Design review of a minibinder against a cyanobacterial chorismate mutase

Target, chorismate mutase from Cyanophyceae (possibly a single domain of it): MKDIKYFRQEIDILDETLVKILVKRFDICRQVGIYKKKVGMPVMQPERVKAVKEKCAKLGEKHGINPDFLRQLYELIIFETCQLEEQLFQDFNIREKSATNSSKNGERDSLLVESMRQNSC

Starting binder, 74 residues: MLRVFILLLKKIAGKPNYNLAGVEFLLHSVAEYFKDDPEVQRVVKRMFKYYKTDKREFKRLLRRLIRIFERMAQ

In silico complex, binder last:
């Protein structure tokens, strides 16, 4: 007969998988944030966000999960990713400001190029 | 959804500085969810007007929005 220890072990395995999926999702969103900074796109894109929440709510309904719960879950998930993406912009800008240096436009790429060009000294 | 909004608005209110993208996301979610509520729409519109330029006014409007939602949740 399965006891509570058996069920807790099964849930622990599922929880590990769930966290790993979230970690991967955050990592992809981190890469998207870097891309958005490079091309000058806004971090928050309302049409895309709305589509993601509704798609996930409909998917949950199809599989017997309350769609309102999924809307709430994805509100939390997306809020966290927006904060992560914006934090990367702020942390990067603070480091560039502190470095000050002779830098100007295109600072990140310019700093790399400037470092390579230092062999002229 | 209302309880999630209250939770996230309070997280913003509890810090001296706030994340612009997080604010934008949350305010768009609120505006969409309450698209037929004129009072919420007016407050959110003013929050969008000030969130980059007047932190003091934004925080005042943020606290007002929290109070509105807390009354709805009673």
């Amino acid at each position: 007969m399965k006891d509570i220890k058996y069920f807790r072990q099964e849930i622990d395995i599922l929880d590990e998988t769930l966290v790993k999926i979230l970690v991967k999702r955050f990592d992809i969103c981190r890469q998207v944030g870097i891309y958005k900074k490079k091309v000058g796109m806004p971090v928050m894109q309302p049409e895309r966000v709305k589509a993601v929440k509704e798609k996930c709510a409909k998917l949950g309904e199809k599989h017997g999960i309350n769609p309102d719960f999924l809307r709430q879950l994805y509100e939390l998930i997306i809020f966290e990713t927006c904060q992560l993406e914006e934090q990367l912009f702020q942390d990067f800008n603070i480091r560039e400001k502190s470095a000050t240096n002779s830098s100007k436009n295109g600072e990140r790429d310019s700093l790399l190029v400037e470092s390579m060009r230092q062999n002229s000294c | 959804m209302l309880r999630v909004f209250i939770l996230l608005l309070k997280k913003i209110a509890g810090k001296p500085n706030y994340n612009l993208a997080g604010v934008e996301f949350l305010l768009h979610s609120v505006a969409e969810y309450f698209k037929d509520d004129p009072e919420v729409q007016r407050v959110v519109k003013r929050m969008f007007k000030y969130y980059k330029t007047d932190k003091r006014e934004f925080k005042r409007l943020l606290r007002r929005l929290i109070r509105i939602f807390e009354r709805m949740a009673q």

The site was largely helical, with a hydrophobic patch formed by the target's Met44, Val49, Leu76, Ile78 and Phe79, and charges at its Lys50, Lys53, Glu75 and Glu86. The starting binder met it with helix 1, helix 2 and the loop between them. All structures and outcomes here were computed, and none was measured in an experiment.

1. Relative to the starting design, Leu8Phe made a far poorer predicted binder. Leu8, on the binder's helix 1, had rested against the target's Leu76 and Phe79, and with phenylalanine there the complex could not be modelled reliably. Both side chains are hydrophobic, so the likely difficulty was fitting a larger, rigid ring into the space.

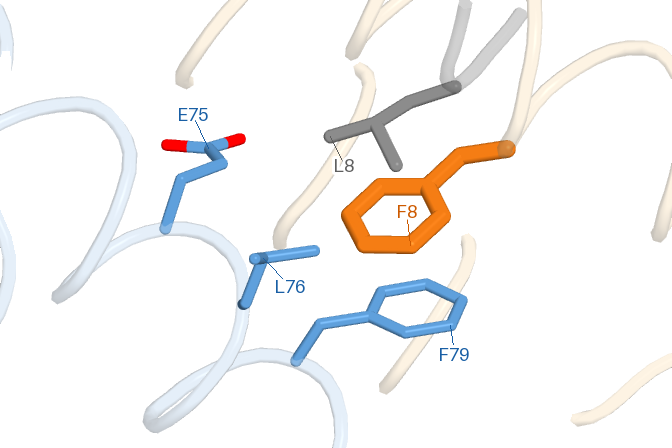
Leu8Phe, with the old side chain in gray, the new one in orange and the target's Glu75, Leu76 and Phe79 in blue. Dashes in these pictures mark polar contacts in a single prediction; the text counts only contacts that most of the models share.

2. Leu7Asp + Phe25Leu + Ser29Tyr rendered the binder much less sticky in the prediction. On helix 2, Phe25 had covered the target's Met44, Val49, Glu75, Ile78 and Phe79, while Ser29 had hydrogen-bonded to the target's Lys53 and Glu75. The binder's Leu7 had only grazed the target's Leu76. No dependable binding mode emerged. Lost ring packing and lost hydrogen bonds were both plausible causes, but the changes could not be separated.

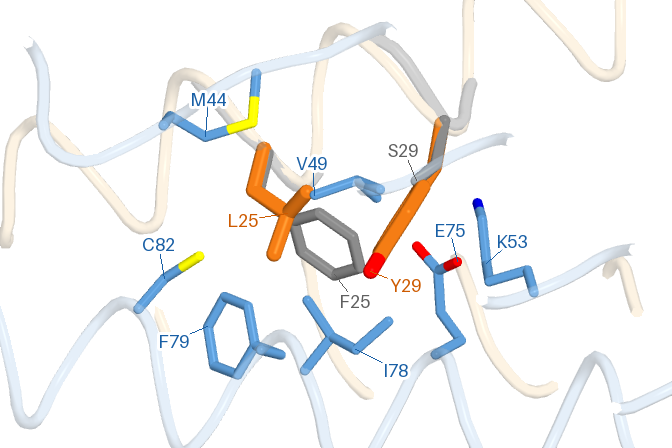
Phe25Leu and Ser29Tyr beside the target's Val49, Lys53, Glu75 and Phe79.

3. With Asn19Ser, predicted binding came out stronger than for the running best. In the loop before helix 2, asparagine had touched the target's Glu86, whereas serine reached both Gln83 and Glu86. The binder's Leu26 also came against the target's Phe79, suggesting that a shorter polar side chain let the binder settle closer. The change was carried forward.

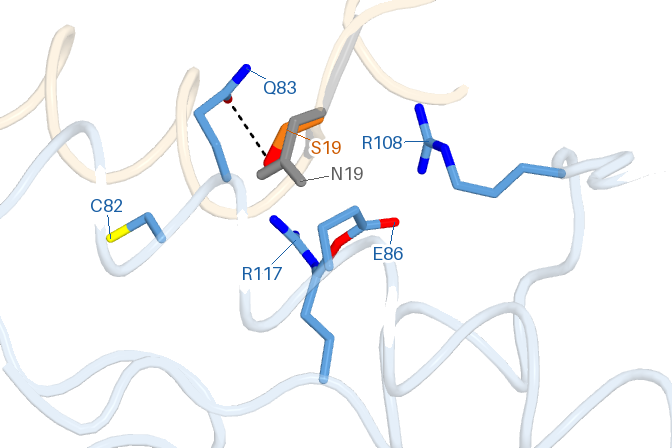
Asn19Ser near the target's Cys82, Gln83 and Glu86.

4. Set against the running best, the Phe25Ile design was far inferior in predicted binding. The ring had lain among the target's Val49, Glu75, Ile78, Phe79 and Cys82, and without it the binder's placement became uncertain. Hydrophobicity alone was apparently not enough, perhaps because a short, branched side chain could not span the same surface.

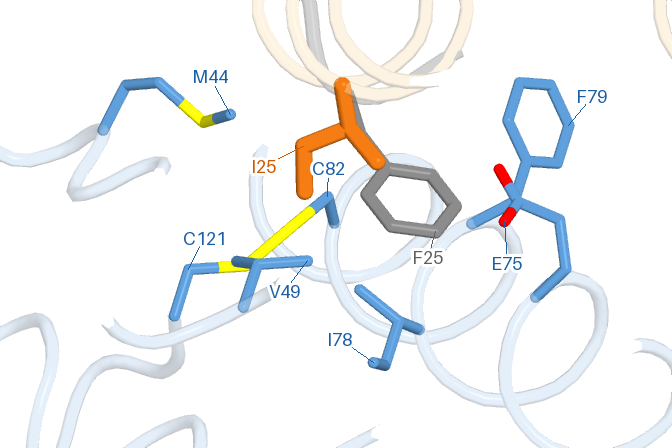
Phe25Ile among the target's Val49, Glu75, Ile78, Phe79 and Cys82.

5. Met1Ile + Phe25Asp + Tyr51Phe made a much poorer predicted binder than the running best, with no reliable complex. The binder's Met1 had leaned on the target's Arg71, Gln72 and Glu75, while its Tyr51, on helix 3, had made no consistent contact. Replacing the binder's Phe25 with a carboxylate in hydrophobic surroundings was the likeliest cause, though it was not tested alone.

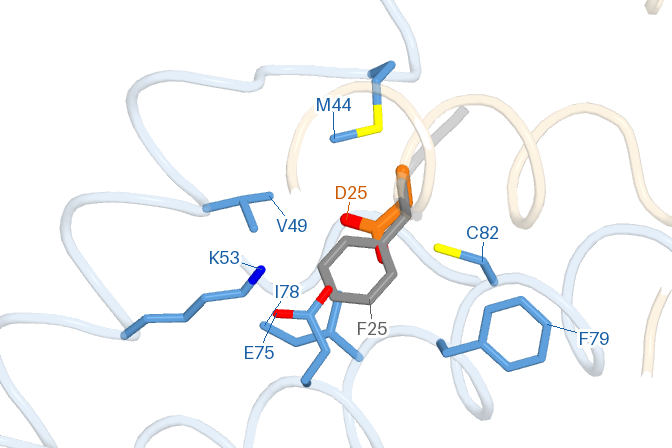
Phe25Asp with the target's Val49, Lys53, Glu75, Ile78 and Phe79.

6. Ala21Leu rendered the binder stickier toward the target, as modelled. Near the start of helix 2, alanine had contacted the target's Cys82 and Arg117. Leucine lay against the target's Cys82, Glu85, Glu86 and Phe89, with a backbone hydrogen bond to Glu86. It probably filled space that a methyl group had left open, since even glutamates offer nonpolar carbons for packing. Leu21 joined Ser19 in the running best.

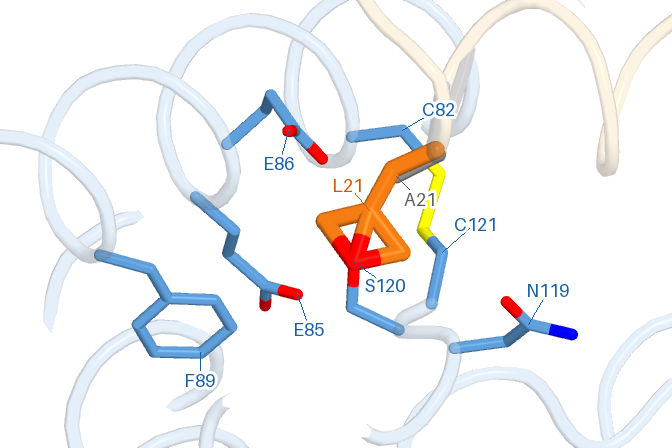
Ala21Leu beside the target's Cys82, Glu85, Glu86 and Phe89.

7. With Glu24Ser + Phe25Met, computed binding came out far weaker than for the running best. On helix 2, Glu24 had rested on the target's Met44, which serine scarcely reached. Met25 kept the target's Met44, Val49, Ile78 and Cys82 but lost Glu75 and Phe79. A flexible chain seemed to replace only part of the ring, although either change could have contributed.

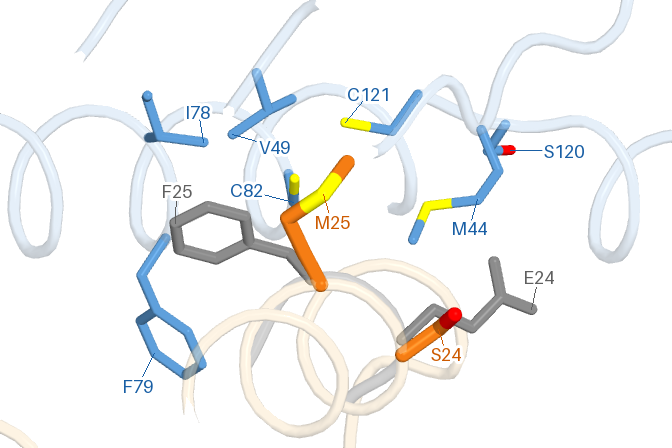
Glu24Ser and Phe25Met near the target's Met44, Val49, Ile78, Phe79 and Cys82.

8. The Leu21Glu + Gly22Phe + Phe25His design was far inferior to the running best in predicted binding, and could not be placed with confidence. The changes made helix 2 more polar where Leu21 and Phe25 had packed around the target's Cys82. They also put a ring where glycine had skimmed the target's Phe79, Cys82 and Gln83. Lost hydrophobic contact, crowding or both may have been responsible.

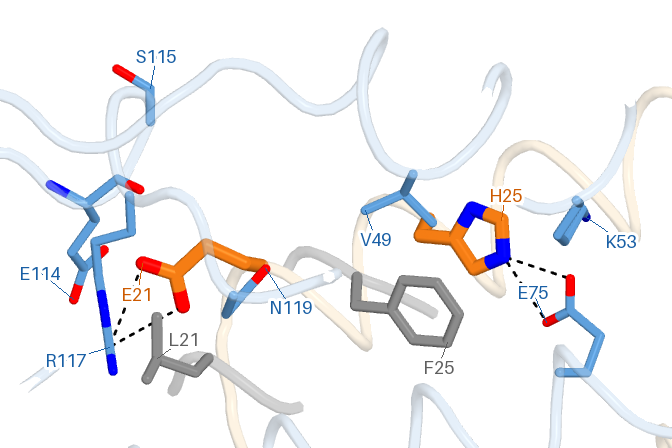
Leu21Glu and Phe25His with target residues including Val49, Lys53, Glu75 and Arg117.

9. Relative to the running best, Leu21Val + Glu32Lys made a far poorer predicted binder, without a trustworthy binding mode. Valine had less reach than leucine toward the target's Glu85 and Phe89. Farther along helix 2, Glu32 had formed a salt bridge with the target's Lys50, which a lysine would be expected to repel. Neither effect was isolated.

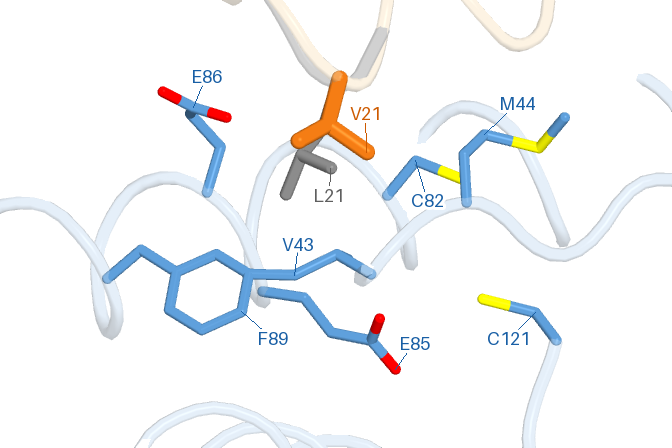
Leu21Val beside the target's Cys82, Glu85, Glu86 and Phe89.

10. Phe5Met + Gly22Ala rendered the binder stickier in the prediction. On helix 1, Phe5 had pressed on the target's Glu75, which methionine only brushed. On helix 2, Ala22 turned glycine's glancing contacts with the target's Phe79 and Gln83 into packing, although the binder's Ser19 lost a hydrogen bond to that glutamine. The added methyl and alanine's preference for helices offered a possible explanation, but the gain belonged to the pair. Both were kept.

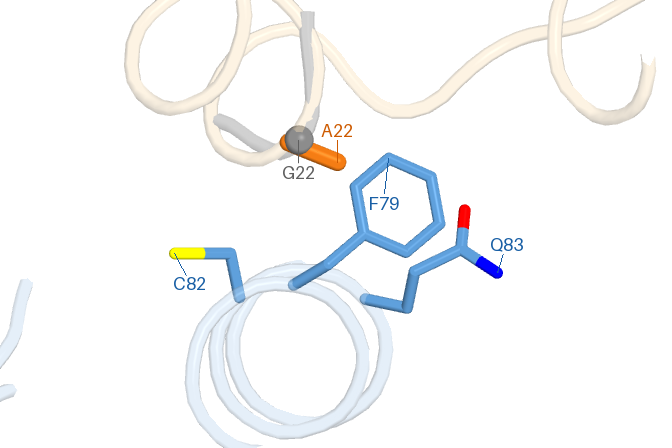
Gly22Ala facing the target's Phe79, Cys82 and Gln83.

11. With Lys11Glu + Lys15Asp + Leu26Ile, modelled binding came out stronger than for the running best. On helix 1, position 11 still grazed the target's Phe79 and now also Gln83, while loop position 15 lost its faint contact with that glutamine. On helix 2, position 26 kept a light touch on the target's Glu75 but left Phe79. The binder's Leu8 gained packing against the target's Glu75. These small shifts did not clearly explain the result. All three changes were carried forward.

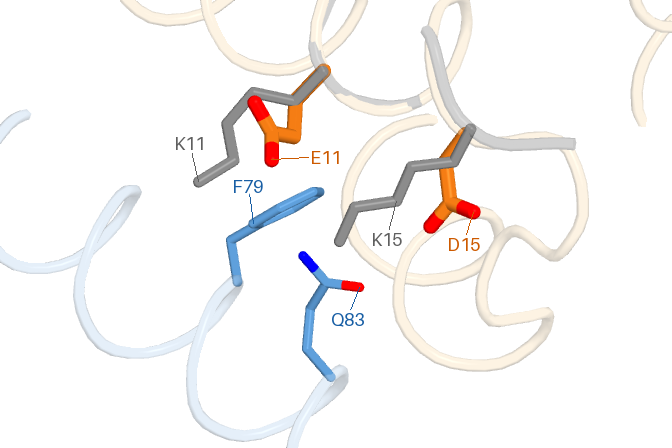
Lys11Glu and Lys15Asp with the target's Phe79 and Gln83.

12. Set against the running best, Leu8Pro + Ser19Arg + Glu32Gln was far inferior in computed binding. Pro8 kept the target's Leu76 and Phe79 but lost Glu75. Gln32 still touched the target's Lys50, but traded the salt bridge for a hydrogen bond to the target's Pro46 backbone. Arg19 additionally reached the target's Gln87, and the binder's Glu11, Leu20 and Ala22 gained contacts too. Proline's strain on helix 1 or the lost charge pair may have outweighed these additions.

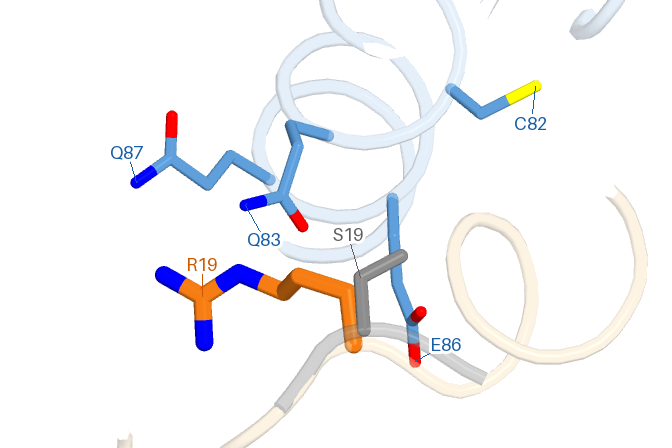
Ser19Arg near the target's Gln83, Glu86 and Gln87.

13. Leu7Phe + Ala22Leu made a much poorer predicted binder than the running best, and left the docking uncertain. Leu7, on helix 1, had hardly met the target's Leu76, whereas Ala22 had sat directly against the target's Phe79 and Gln83. Leucine may have been too large for that spot, though the new ring could also have been at fault.

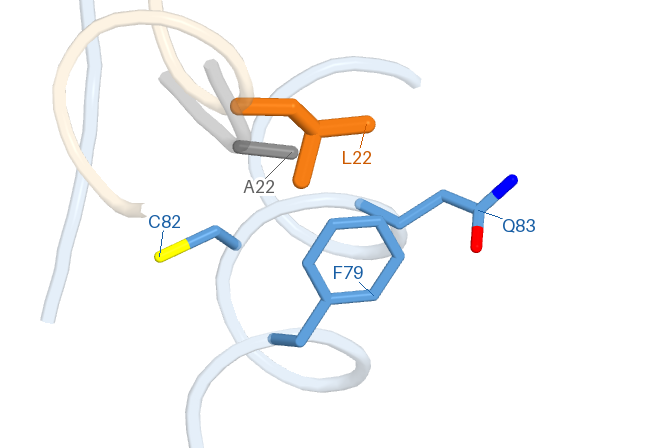
Ala22Leu facing the target's Phe79, Cys82 and Gln83.

14. Glu32Asp left the binder about as sticky as before in the prediction. Like glutamate, aspartate on helix 2 lay against the target's Lys50 and formed a salt bridge with it. The pairing apparently tolerated a shorter acidic side chain. The running best kept Glu32.

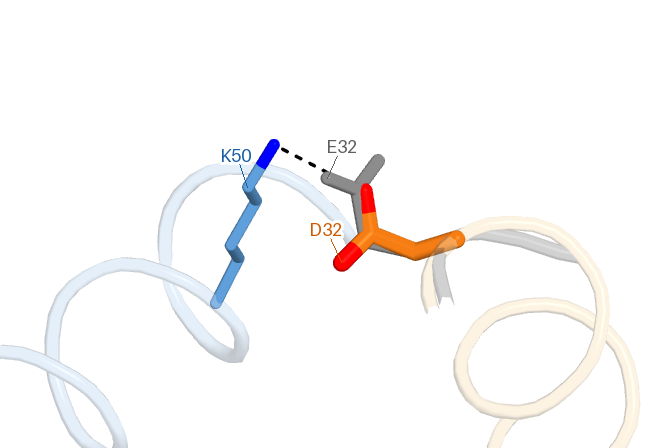
Glu32Asp beside the target's Lys50.

15. With Leu7Phe + Glu24Lys, predicted binding came out far weaker than for the running best, and no convincing complex formed. Leu7 had brushed the target's Leu76, and Glu24 had rested on the target's Met44 without a salt bridge. These modest contacts did not explain so large a loss. Leu7Phe was shared with design 13 but was not tested alone in either.

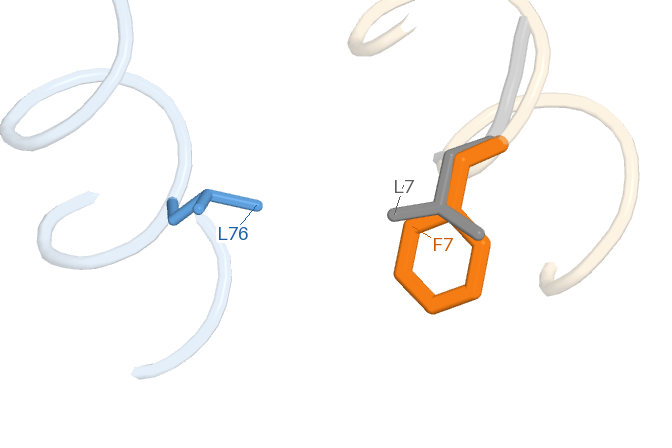
Leu7Phe beside the target's Leu76.

16. The Leu20Arg design was essentially indistinguishable from the running best in modelled binding. At the start of helix 2, both side chains only skimmed the target's Glu86, and arginine made no salt bridge to it. The binder's Leu21 lost its packing on that glutamate at no evident cost. Position 20 seemed peripheral, and leucine was retained.

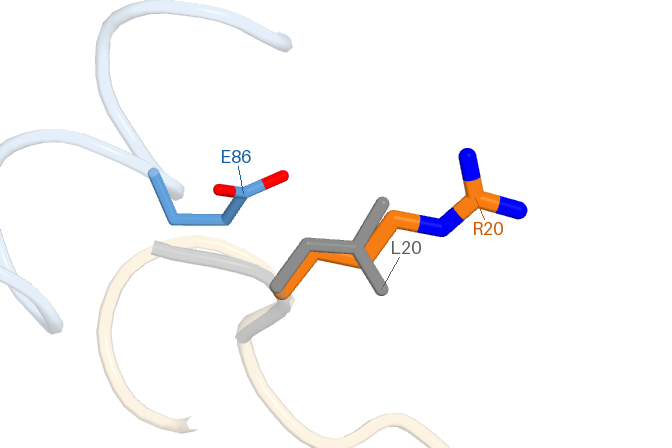
Leu20Arg near the target's Glu86.

17. Relative to the running best, Ile12Met + Phe25Lys made a far poorer predicted binder, with no dependable placement. Ile12 on helix 1 and Phe25 on helix 2 had both packed against the target's Phe79. Burying a charge near the target's Val49 and Ile78 was probably costly, even with its Glu75 nearby, but the share due to Ile12Met was unknown.

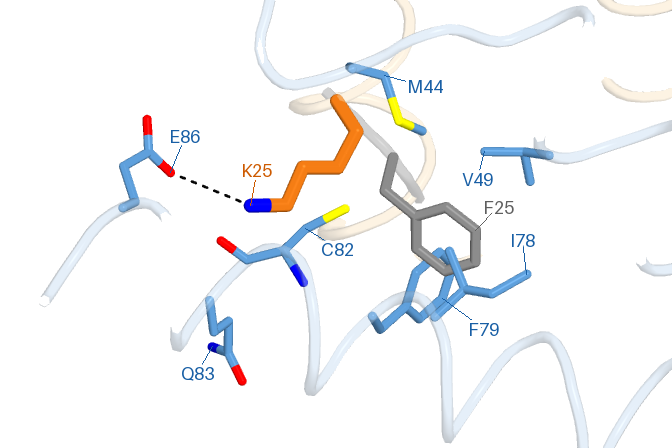
Phe25Lys among the target's Met44, Val49, Ile78, Phe79 and Cys82.

18. Leu8Tyr rendered the binder much less sticky, as computed. Leucine had nestled against the target's Glu75, Leu76 and Phe79, and the tyrosine design could not be docked reliably. Together with Leu8Phe, this suggested that this part of helix 1 had no room for an aromatic ring, with or without a hydroxyl.

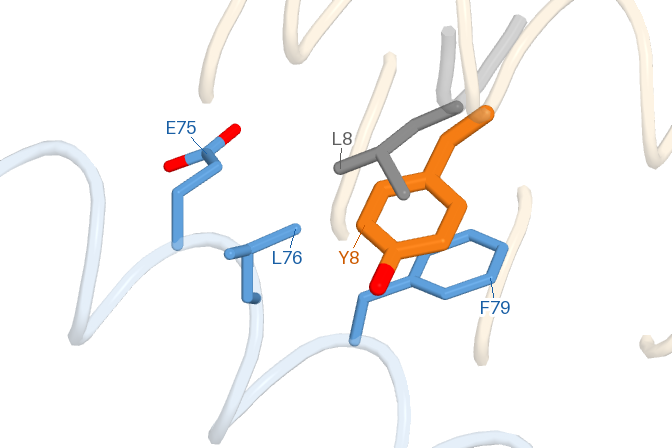
Leu8Tyr beside the target's Glu75, Leu76 and Phe79.

19. With Leu21Phe, predicted binding came out weaker than for the running best. The ring kept the target's Val43, Cys82, Glu85 and Glu86 and exchanged Met44 for Phe89, and the backbone hydrogen bond survived. The binder's Leu20 and His28 gained contacts, but its Ala22 came away from the target's Gln83. The extra bulk may have shifted helix 2, though the contacts did not settle the cause. Leu21 stayed.

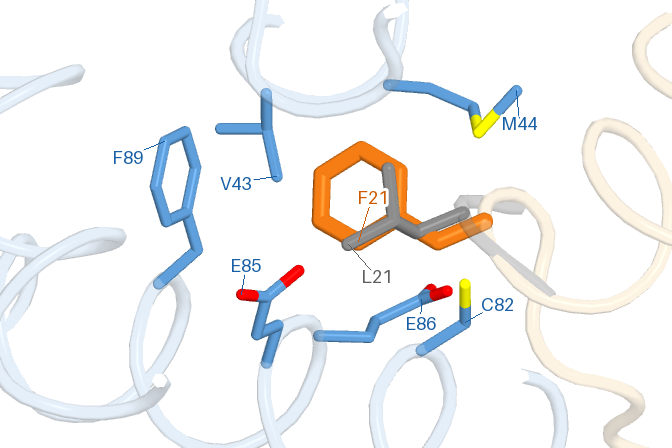
Leu21Phe among the target's Val43, Met44, Cys82, Glu85, Glu86 and Phe89.

The overall best was design 11, carrying Phe5Met + Lys11Glu + Lys15Asp + Asn19Ser + Ala21Leu + Gly22Ala + Leu26Ile. Its interface was modelled with confidence, and its predicted binding was far better than that of the starting design.

Final binder: MLRVMILLLKEIAGDPNYSLLAVEFILHSVAEYFKDDPEVQRVVKRMFKYYKTDKREFKRLLRRLIRIFERMAQ

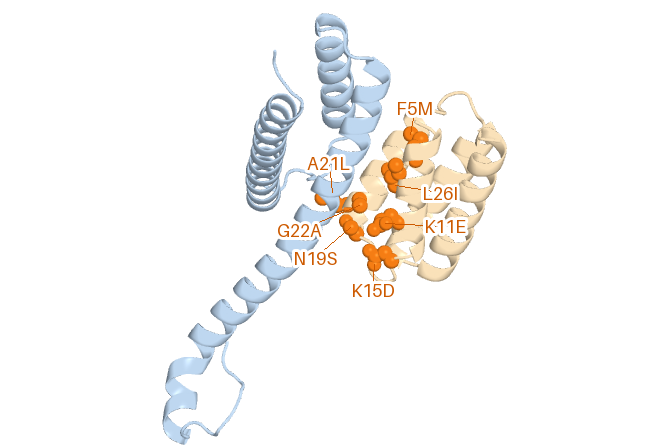
The whole final complex, with the target in pale blue, the binder in pale orange and the side chains that differ from the start as orange spheres.

The predictions favored a hydrophobic interface built on the binder's Phe25, Leu8 and Leu21. Phe25 spanned the target's Val49, Glu75, Ile78, Phe79 and Cys82, and every design replacing it fared far worse, although only isoleucine was tested alone. Leu8 suited the surface at the target's Leu76 and Phe79, with the binder's Val4 and Ile12 packing on either side. At position 21, facing the target's Cys82, Glu85 and Glu86, leucine was preferred to both alanine and phenylalanine.

Around that core, the predictions favored small side chains near the target's Gln83: serine at binder position 19 and, less certainly, alanine at 22. Either acidic residue at binder position 32 paired with the target's Lys50, and the binder's Ser29 retained hydrogen bonds to the target's Lys53 and Glu75. The clearest things to avoid in the binder were aromatic rings at position 8 and the loss of Phe25. On the weaker evidence of combined changes, the predictions also disfavored phenylalanine at 7, proline at 8, bulk at 22 and removal of the acidic side chains at 24 and 32.